Changing a minibinder against UPF0235 protein A2927_00495

The target is UPF0235 protein A2927_00495, with the sequence: MKLKVKIIPRAQQPGIEKMADASLKVRLKAVPEKGLANDELMAVLADYFKVSKSQIKIIGGFKARNKLIEIDGI

The starting design is a 90-residue minibinder: SEAERLEYEAEVREDTRDGLDSVGNLLKRDGKITQAEVDEIARIKAMPDVRAMRRAARRLFNKLRGQSKNADMYIDMTEEDFAAADAAEQ

This is the structural model for those sequences.
Amino acid sequence: MKLKVKIIPRAQQPGIEKMADASLKVRLKAVPEKGLANDELMAVLADYFKVSKSQIKIIGGFKARNKLIEIDGI
Amino acid sequence: SEAERLEYEAEVREDTRDGLDSVGNLLKRDGKITQAEVDEIARIKAMPDVRAMRRAARRLFNKLRGQSKNADMYIDMTEEDFAAADAAEQ
């Protein structure tokens, strides 16, 4: 499955909002630097989709707030 | 204030440069990128005027549509950012 995600780093209230186009807007506590936001994103998505982090790959937008995510097994 | 405007312009510049890299990398991952496209991305990233850079990036992304499904999905996300930036300048 491929998923469009927009991250909002440094958020006071972390959470996931499902958008009308099936993309996700994900509020993260982490700062955007040195992979910290990506590490939190992986944990949040794994919990949300009930999958292992090893099933989740950022295939586009590695350093960007817009991310294209691939999730295996769903 | 001028400080707030400069901070906004720096954010738009960074977002635009990140978007250019992301589209280029997705095309490269799918084996769909040419050297001319690599060079054009680099040229746009080097533009000093943030508004001109954003407009050039949007034009390039529209030209790149149809080459890679993954890149097209990413370009769709960037259109929201382009529209938001236009609205913020009103």
């Amino acid at each position: 499955m491929k998923l469009k995600v927009k991250i909002i780093p440094r958020a006071q209230q972390p959470g996931i909002e499902k958008m009308a186009d099936a993309s996700l807007k994900v509020r993260l506590k982490a700062v955007p630097e040195k992979g910290l936001a990506n590490d939190e994103l992986m944990a949040v998505l794994a919990d949300y989709f009930k999958v292992s982090k090893s099933q989740i790959k950022i295939i586009g937008g590695f350093k960007a707030r817009n991310k294209l995510i691939e999730i295996d097994g769903i | 204030s001028e400080a707030e405007r400069l901070e906004y312009e720096a954010e738009v510049r960074e977002d635009t440069r990140d978007g250019l890299d992301s589209v280029g990398n997705l095309l490269k991952r799918d084996g769909k990128i040419t050297q001319a496209e690599v060079d054009e991305i680099a040229r746009i990233k080097a533009m000093p005027d943030v508004r001109a850079m954003r407009r050039a990036a949007r034009r390039l992304f529209n030209k790149l549509r149809g080459q890679s499904k993954n890149a097209d999905m990413y370009i769709d996300m960037t259109e929201e950012d382009f529209a938001a930036a236009d609205a913020a300048e009103q």

All structures and binding outcomes here are predictions, with no experiment behind them.

The first mutant changes binder Leu26 to Gly and Tyr74 to Gln. Leu26, on helix 1, rests against target Gly60. Tyr74, on helix 4, lies across target Gly60, Gly61, Asn66 and Lys67 and hydrogen-bonds to the Asn66 backbone. The mutant scores far below the starting design, which remains the running best. No reliable bound structure emerges. Glycines leave the target's backbone exposed, and both changes probably remove cover from it, though their effects cannot be separated here.

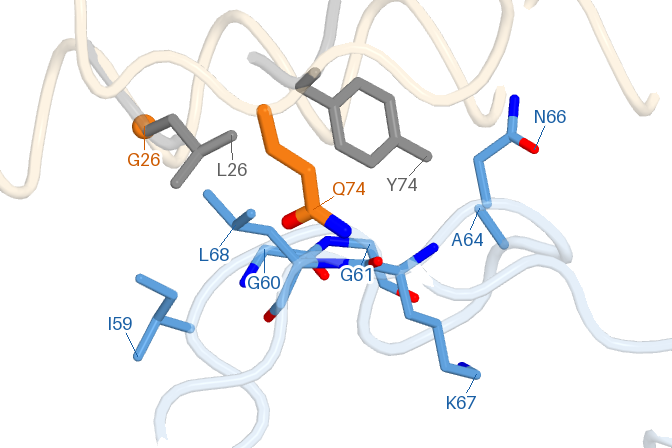
Leu26 to Gly and Tyr74 to Gln overlaid on the earlier pose, with old side chains gray, new ones orange, and target residues including Gly60 and Asn66 blue. Each close-up shows one of several predicted models, with close polar atoms joined by dashes; the text counts only contacts that most of the models share.

Binder Tyr74 to Arg replaces the ring over target Gly60 and Gly61 with a long, positive side chain. This is predicted to weaken binding greatly, and the binder's placement becomes uncertain. A charge is costly to shield from water, and the nearby target Lys67 may make a positive one less welcome still.

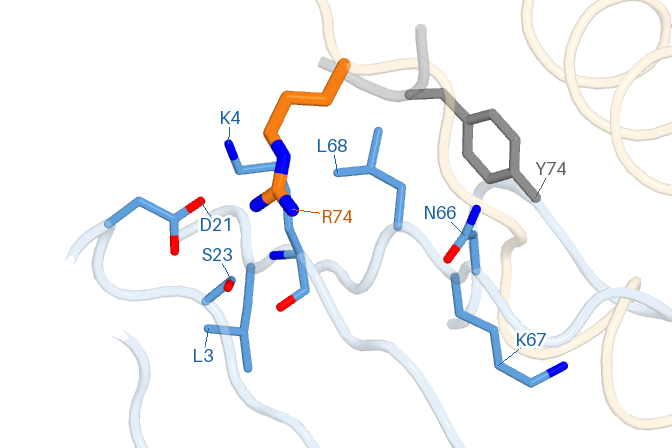
Tyr74 to Arg overlaid on the earlier pose, with target Lys4, Asp21, Asn66 and Leu68.

The next mutant pairs binder Asn70 to Gln with Tyr74 to Asn. Asn70 sits a helical turn from the tyrosine, hydrogen-bonding to target Lys2 and touching both it and Leu68. The result is a much poorer predicted binder, with no dependable pose. A short amide probably cannot cover the surface that tyrosine spans, although lengthening residue 70 may also contribute.

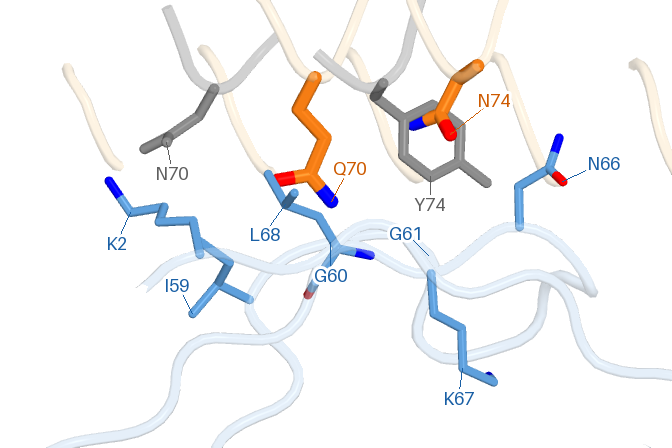
Asn70 to Gln and Tyr74 to Asn on the earlier pose, near target Lys2, Gly60 and Leu68.

Binder Leu26 to Ala trims the side chain that meets target Gly60 to a methyl group. It scores far below the running best and has no well-defined position on the target. Alanine suits helices, so lost reach is a likelier cause than a disturbed helix. Glycine has no side chain to offer, which leaves the binder to fill the space between them.

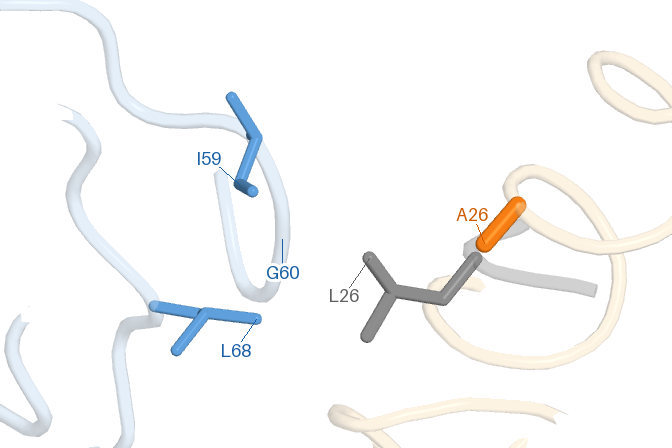
Leu26 to Ala on the earlier pose, beside target Ile59, Gly60 and Leu68.

Four binder changes now come together: Met73 to Ile, Tyr74 to Phe, Met77 to Asn and Gln90 to Asp. Next to the tyrosine, Met73 lies against target Lys2, Lys4 and Leu68, and Met77 against target Lys4, Asn66 and Lys67. Gln90, in the binder's tail, has no lasting contact. The combination is predicted to impair binding severely and yields no trustworthy pose. Flexible methionines fit well along the hydrocarbon stems of lysines, so losing them may matter, but no single change can be blamed.

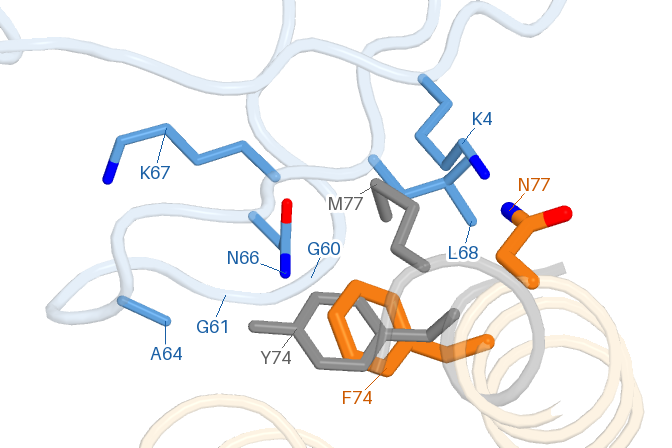
Tyr74 to Phe and Met77 to Asn, with target Lys4, Gly60, Asn66 and Lys67.

Another mutant combines binder Asp15 to Ser, Asn70 to Ser, Met73 to Arg and Tyr74 to Arg. Asp15, on helix 1, forms a salt bridge with target Arg65, while the other three meet the target's strands around Lys2, Gly60 and Leu68. Predicted binding is far weaker, and the new contacts cannot be read reliably. Removing an acid and adding two arginines plausibly creates repulsion at a surface already rich in positive charge.

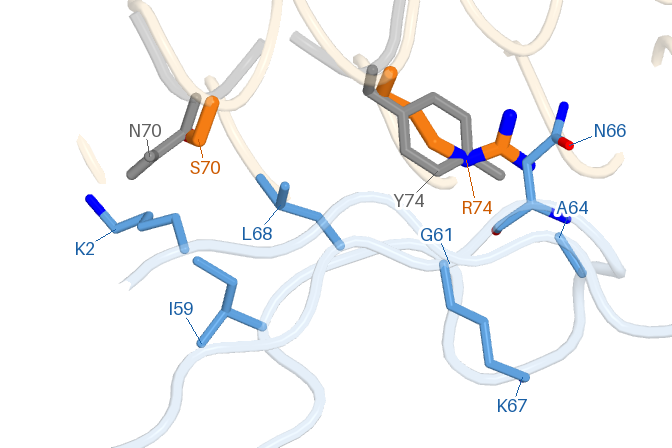
Asn70 to Ser and Tyr74 to Arg on the earlier pose, with target Lys2, Asn66 and Leu68.

Binder Asp76 to Ile alters a helix 4 residue that only grazes target Lys4. This mutant scores far below the running best. Isoleucine grazes the same lysine, and binder Glu80 no longer sits close to the similarly charged target Asp21. These contacts do not explain the drop. One possibility is that a negative charge at position 76 attracts the target's lysines even from a distance.

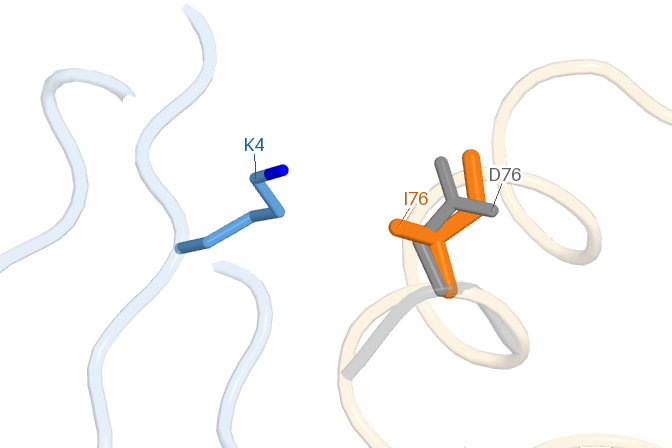
Asp76 to Ile beside target Lys4.

Binder Tyr74 to Trp puts a larger ring system where tyrosine covers target Gly60, Gly61, Asn66 and Lys67. It makes a much poorer predicted binder, without a settled bound arrangement. Being aromatic is evidently not enough, and the broad, rigid indole may not fit the available space.

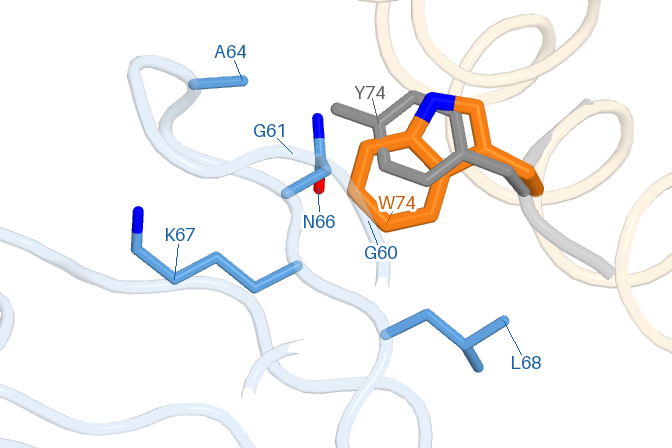
Tyr74 to Trp among target Gly60, Gly61, Asn66 and Lys67.

On helix 1, binder Asp18 to Gly removes a side chain that leans on target Ala64. The mutant scores about level with the running best and is not kept. Glycine only brushes target Lys63 and Ala64, while binder Asp15 gains a hydrogen bond to the backbone of target Arg65, and binder Glu11 a salt bridge with target Arg10. Either the original contact is worth little or these gains offset its loss.

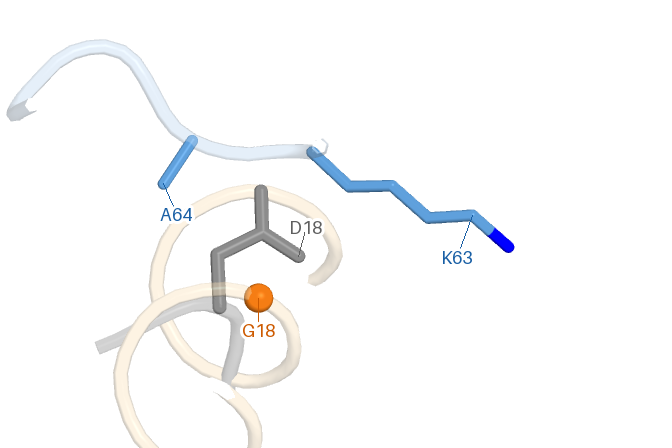
Asp18 to Gly beside target Lys63 and Ala64.

Binder Tyr74 to Phe, now alone, removes just the hydroxyl from the residue that hydrogen-bonds to the backbone of target Asn66. The change is predicted to weaken binding sharply. The ring still covers target Gly60, Gly61 and Asn66, but the hydrogen bond and the contact with target Lys67 are gone, as is the close approach of binder Glu80 to target Asp21. A rigid ring here may need its hydroxyl to seat it fully across the patch.

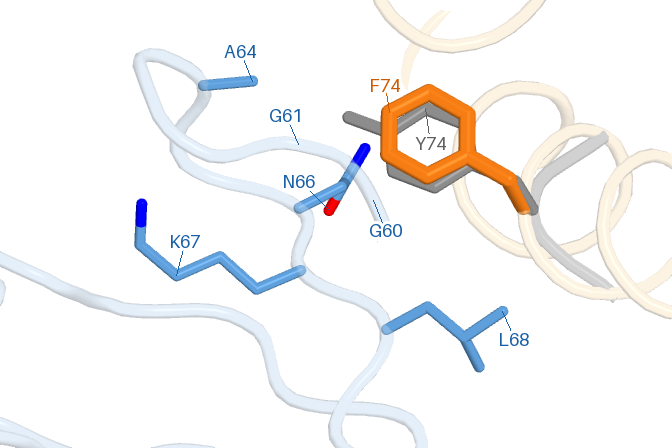
Tyr74 to Phe with target Gly60, Gly61, Asn66 and Lys67.

Binder Leu26 to Asn offers target Gly60 a polar side chain of roughly similar shape. It scores far below the running best, and no convincing complex forms. Taken with the alanine result, this suggests that the position needs both bulk and nonpolar character, since an amide gives up bonds to water when it is buried.

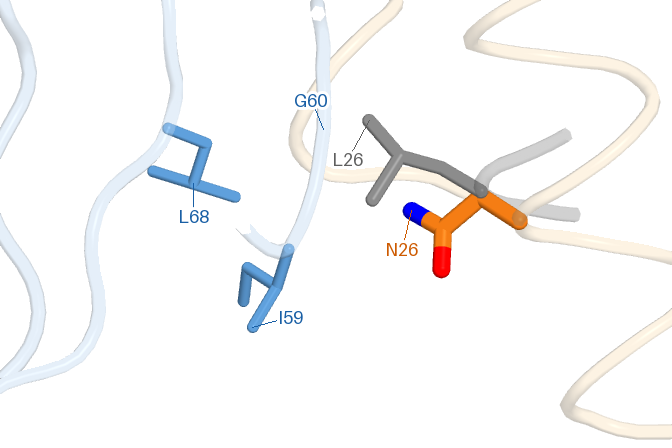
Leu26 to Asn on the earlier pose, near target Ile59, Gly60 and Leu68.

Binder Thr78 to Glu lengthens a helix 4 residue that scarcely reaches target Asn66. This is predicted to improve binding, and the mutant becomes the running best. Glu78 hydrogen-bonds to that asparagine. The extra length probably brings an acceptor within range, and the negative charge may also suit this basic face of the target.

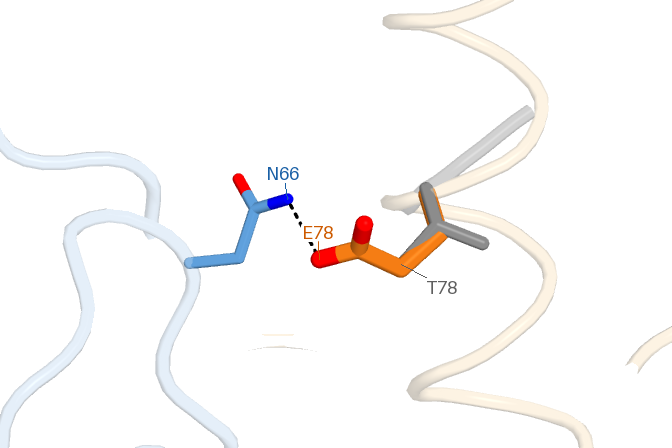
Thr78 to Glu beside target Asn66.

With Glu78 in place, binder Glu11 changes to Gln and Lys69 to Glu. Glu11, on helix 1, lightly touches target Arg65, and Lys69, on helix 4, has no consistent partner on the target. The pair scores above the running best, and both changes are carried forward. The contacts are essentially unchanged and do not account for the gain. Reversing the charge at position 69 might improve longer-range attraction, but neither change is tested alone.

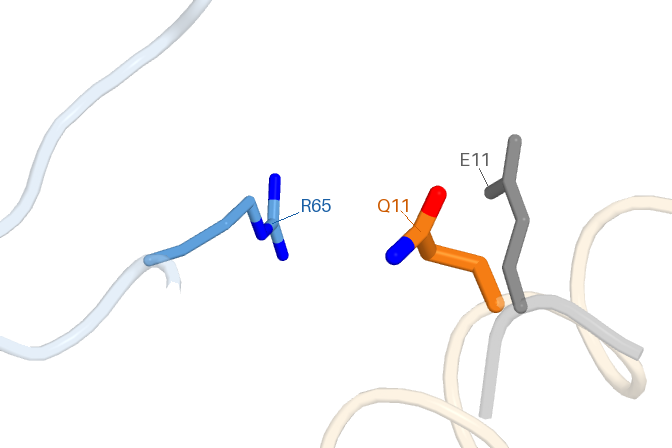
Glu11 to Gln beside target Arg65.

The next mutant changes binder Arg29 to Leu, Tyr74 to Phe, Glu78 to Asp and Asp81 to Ile. Arg29, on helix 1, touches target Ile59 and hydrogen-bonds to its backbone. The other three hydrogen-bond to target Asn66, and Asp81 also forms a salt bridge with target Lys6. This is a far poorer predicted binder, with no reliable placement. Phe74 was already damaging alone, so the result says little about the other changes, though each could cost a polar contact.

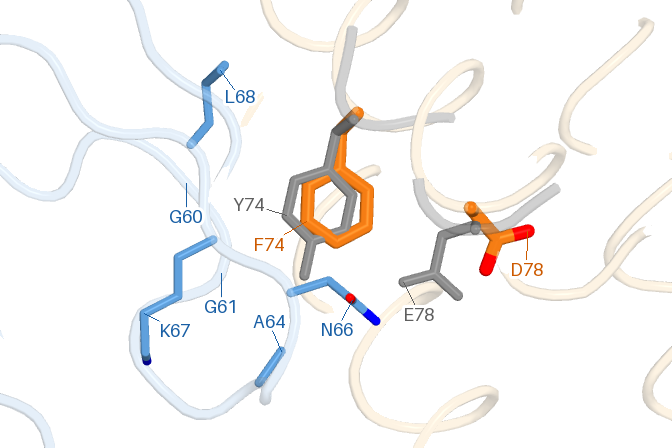
Tyr74 to Phe and Glu78 to Asp, with target Gly60, Asn66 and Lys67.

Binder Asp18 to Asn and Tyr74 to Met alter, respectively, the contact with target Ala64 and the cover over target Gly60, Gly61, Asn66 and Lys67. Predicted binding stays about the same, and the running best stands. Asn18 still meets Ala64. Met74 keeps Gly60, Asn66 and Lys67 but loses Gly61 and the backbone hydrogen bond, while binder Glu69 gains a salt bridge with target Lys2. That hydrogen bond is therefore dispensable in this setting. Flexible, nonpolar methionine may mould itself to the patch as phenylalanine and tryptophan cannot, although the other changes present could also be compensating.

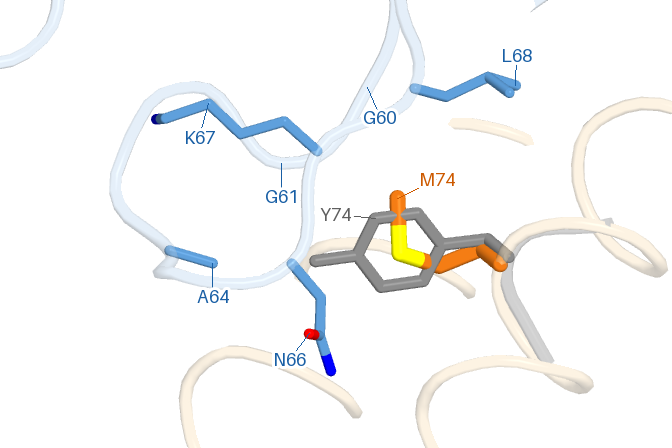
Tyr74 to Met among target Gly60, Gly61, Asn66 and Lys67.

Binder Ser22 to Ala and Leu26 to Ala fall on successive turns of helix 1. Ser22 skims target Gly61 and Ala64, and Leu26 sits on target Gly60. Together they are predicted to impair binding greatly, leaving the pose unresolved. Ala26 alone had a similar effect earlier, so loss of the leucine is probably explanation enough.

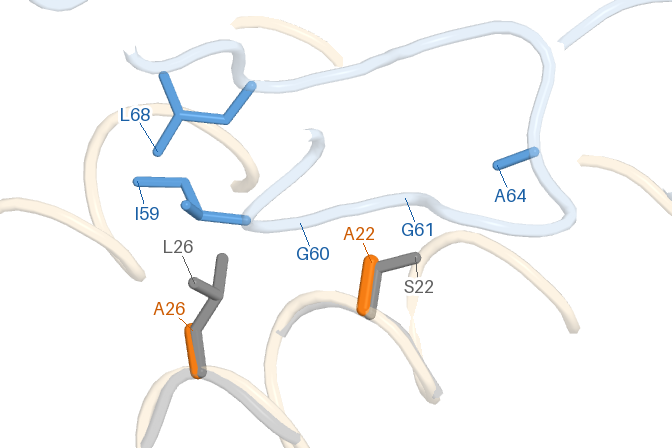
Ser22 to Ala and Leu26 to Ala on the earlier pose, with target Gly60, Gly61 and Ala64.

Binder Tyr74 to Glu places an acid where the ring meets the target's glycine pair, Asn66 and Lys67. The mutant scores far below the running best and cannot be placed with confidence. Even with a lysine nearby, a carboxylate pressed against the target's backbone probably pays too much for shedding its water.

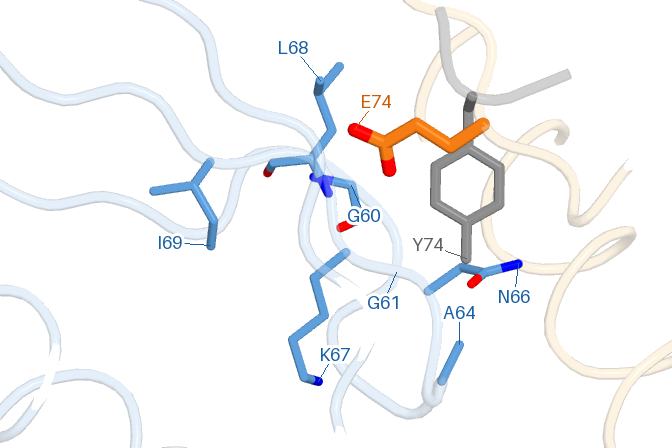
Tyr74 to Glu on the earlier pose, near target Gly60, Asn66 and Lys67.

Binder Asp18 to Asn, this time alone, neutralizes the residue resting on target Ala64. It makes no appreciable difference to predicted binding, so the running best is retained. Asn18 keeps that contact and adds a hydrogen bond to the backbone of target Lys63, which may merely replace a bond to water. The result also suggests that Asn18 was not hiding a large penalty from Met74.

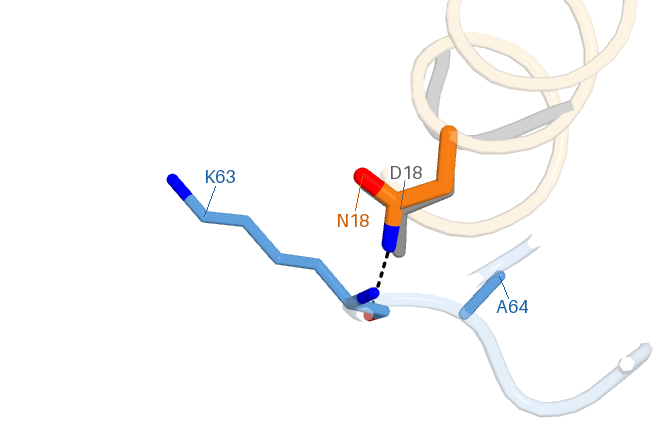
Asp18 to Asn beside target Lys63 and Ala64.

Binder Asp18 to Asn is next combined with Asp76 to Glu, Glu78 to Thr and Glu80 to Arg. Asp18 rests on target Ala64, Asp76 just reaches target Lys4, Glu78 hydrogen-bonds to target Asn66, and Glu80 lies near the like charge of target Asp21. The set is predicted to strengthen binding and becomes the running best.

Glu76 now forms a salt bridge with target Lys4, while Arg80 forms one with target Asp21 and hydrogen-bonds to target Ser23. Asn18 keeps its contact, and the restored Thr78 gives up the hydrogen bond. Elsewhere, binder Glu69 pairs with target Lys2, binder Met77 reaches target Leu68, and binder Arg29 loses its packing against target Ile59 but retains the backbone bond. Better charge pairing along helix 4 is the likely source of the gain, though no one change can take the credit.

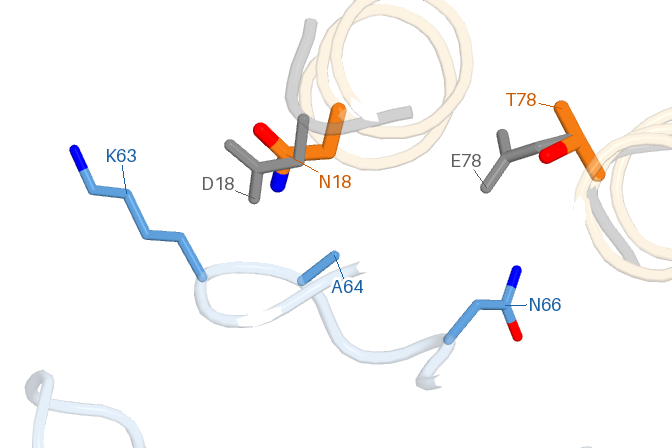
Asp18 to Asn and Glu78 to Thr, with target Lys63, Ala64 and Asn66.

This mutant is the best overall, scoring far above the start with a confidently predicted interface. It carries Glu11 to Gln, Asp18 to Asn, Lys69 to Glu, Asp76 to Glu and Glu80 to Arg.

Its sequence is: SEAERLEYEAQVREDTRNGLDSVGNLLKRDGKITQAEVDEIARIKAMPDVRAMRRAARRLFNKLRGQSENADMYIEMTERDFAAADAAEQ

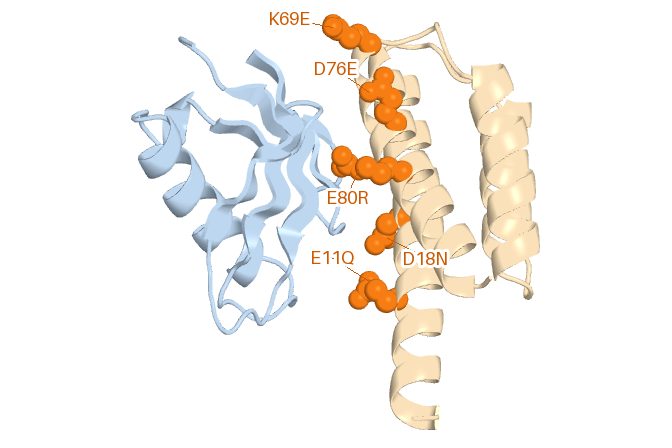
The whole final complex, with the target pale blue, the binder pale orange, and side chains that differ from the start as orange spheres.

The predictions favor a binder that covers the target's exposed backbone around Gly60 with uncharged side chains of the right size. That means leucine at binder position 26, where alanine and asparagine fare badly, and tyrosine at 74, where methionine appears tolerable. Charged residues, phenylalanine and tryptophan are best avoided at 74, and probably amides too, though these appear only alongside other changes. Binder Asn70, Met73 and Met77 extend the interface over target Lys2, Lys4 and Leu68, but their individual worth is untested.

Around that center, the predictions favor matched charges: acids at binder positions 15, 69, 76 and 81 facing target Arg65, Lys2, Lys4 and Lys6, respectively, and arginine at 80 facing target Asp21. Most of the support for this pattern comes from combined changes, although replacing the acid at 76 with isoleucine is costly by itself. Binder position 18 is permissive. At 78, glutamate helps as a single change, yet the best design does without it.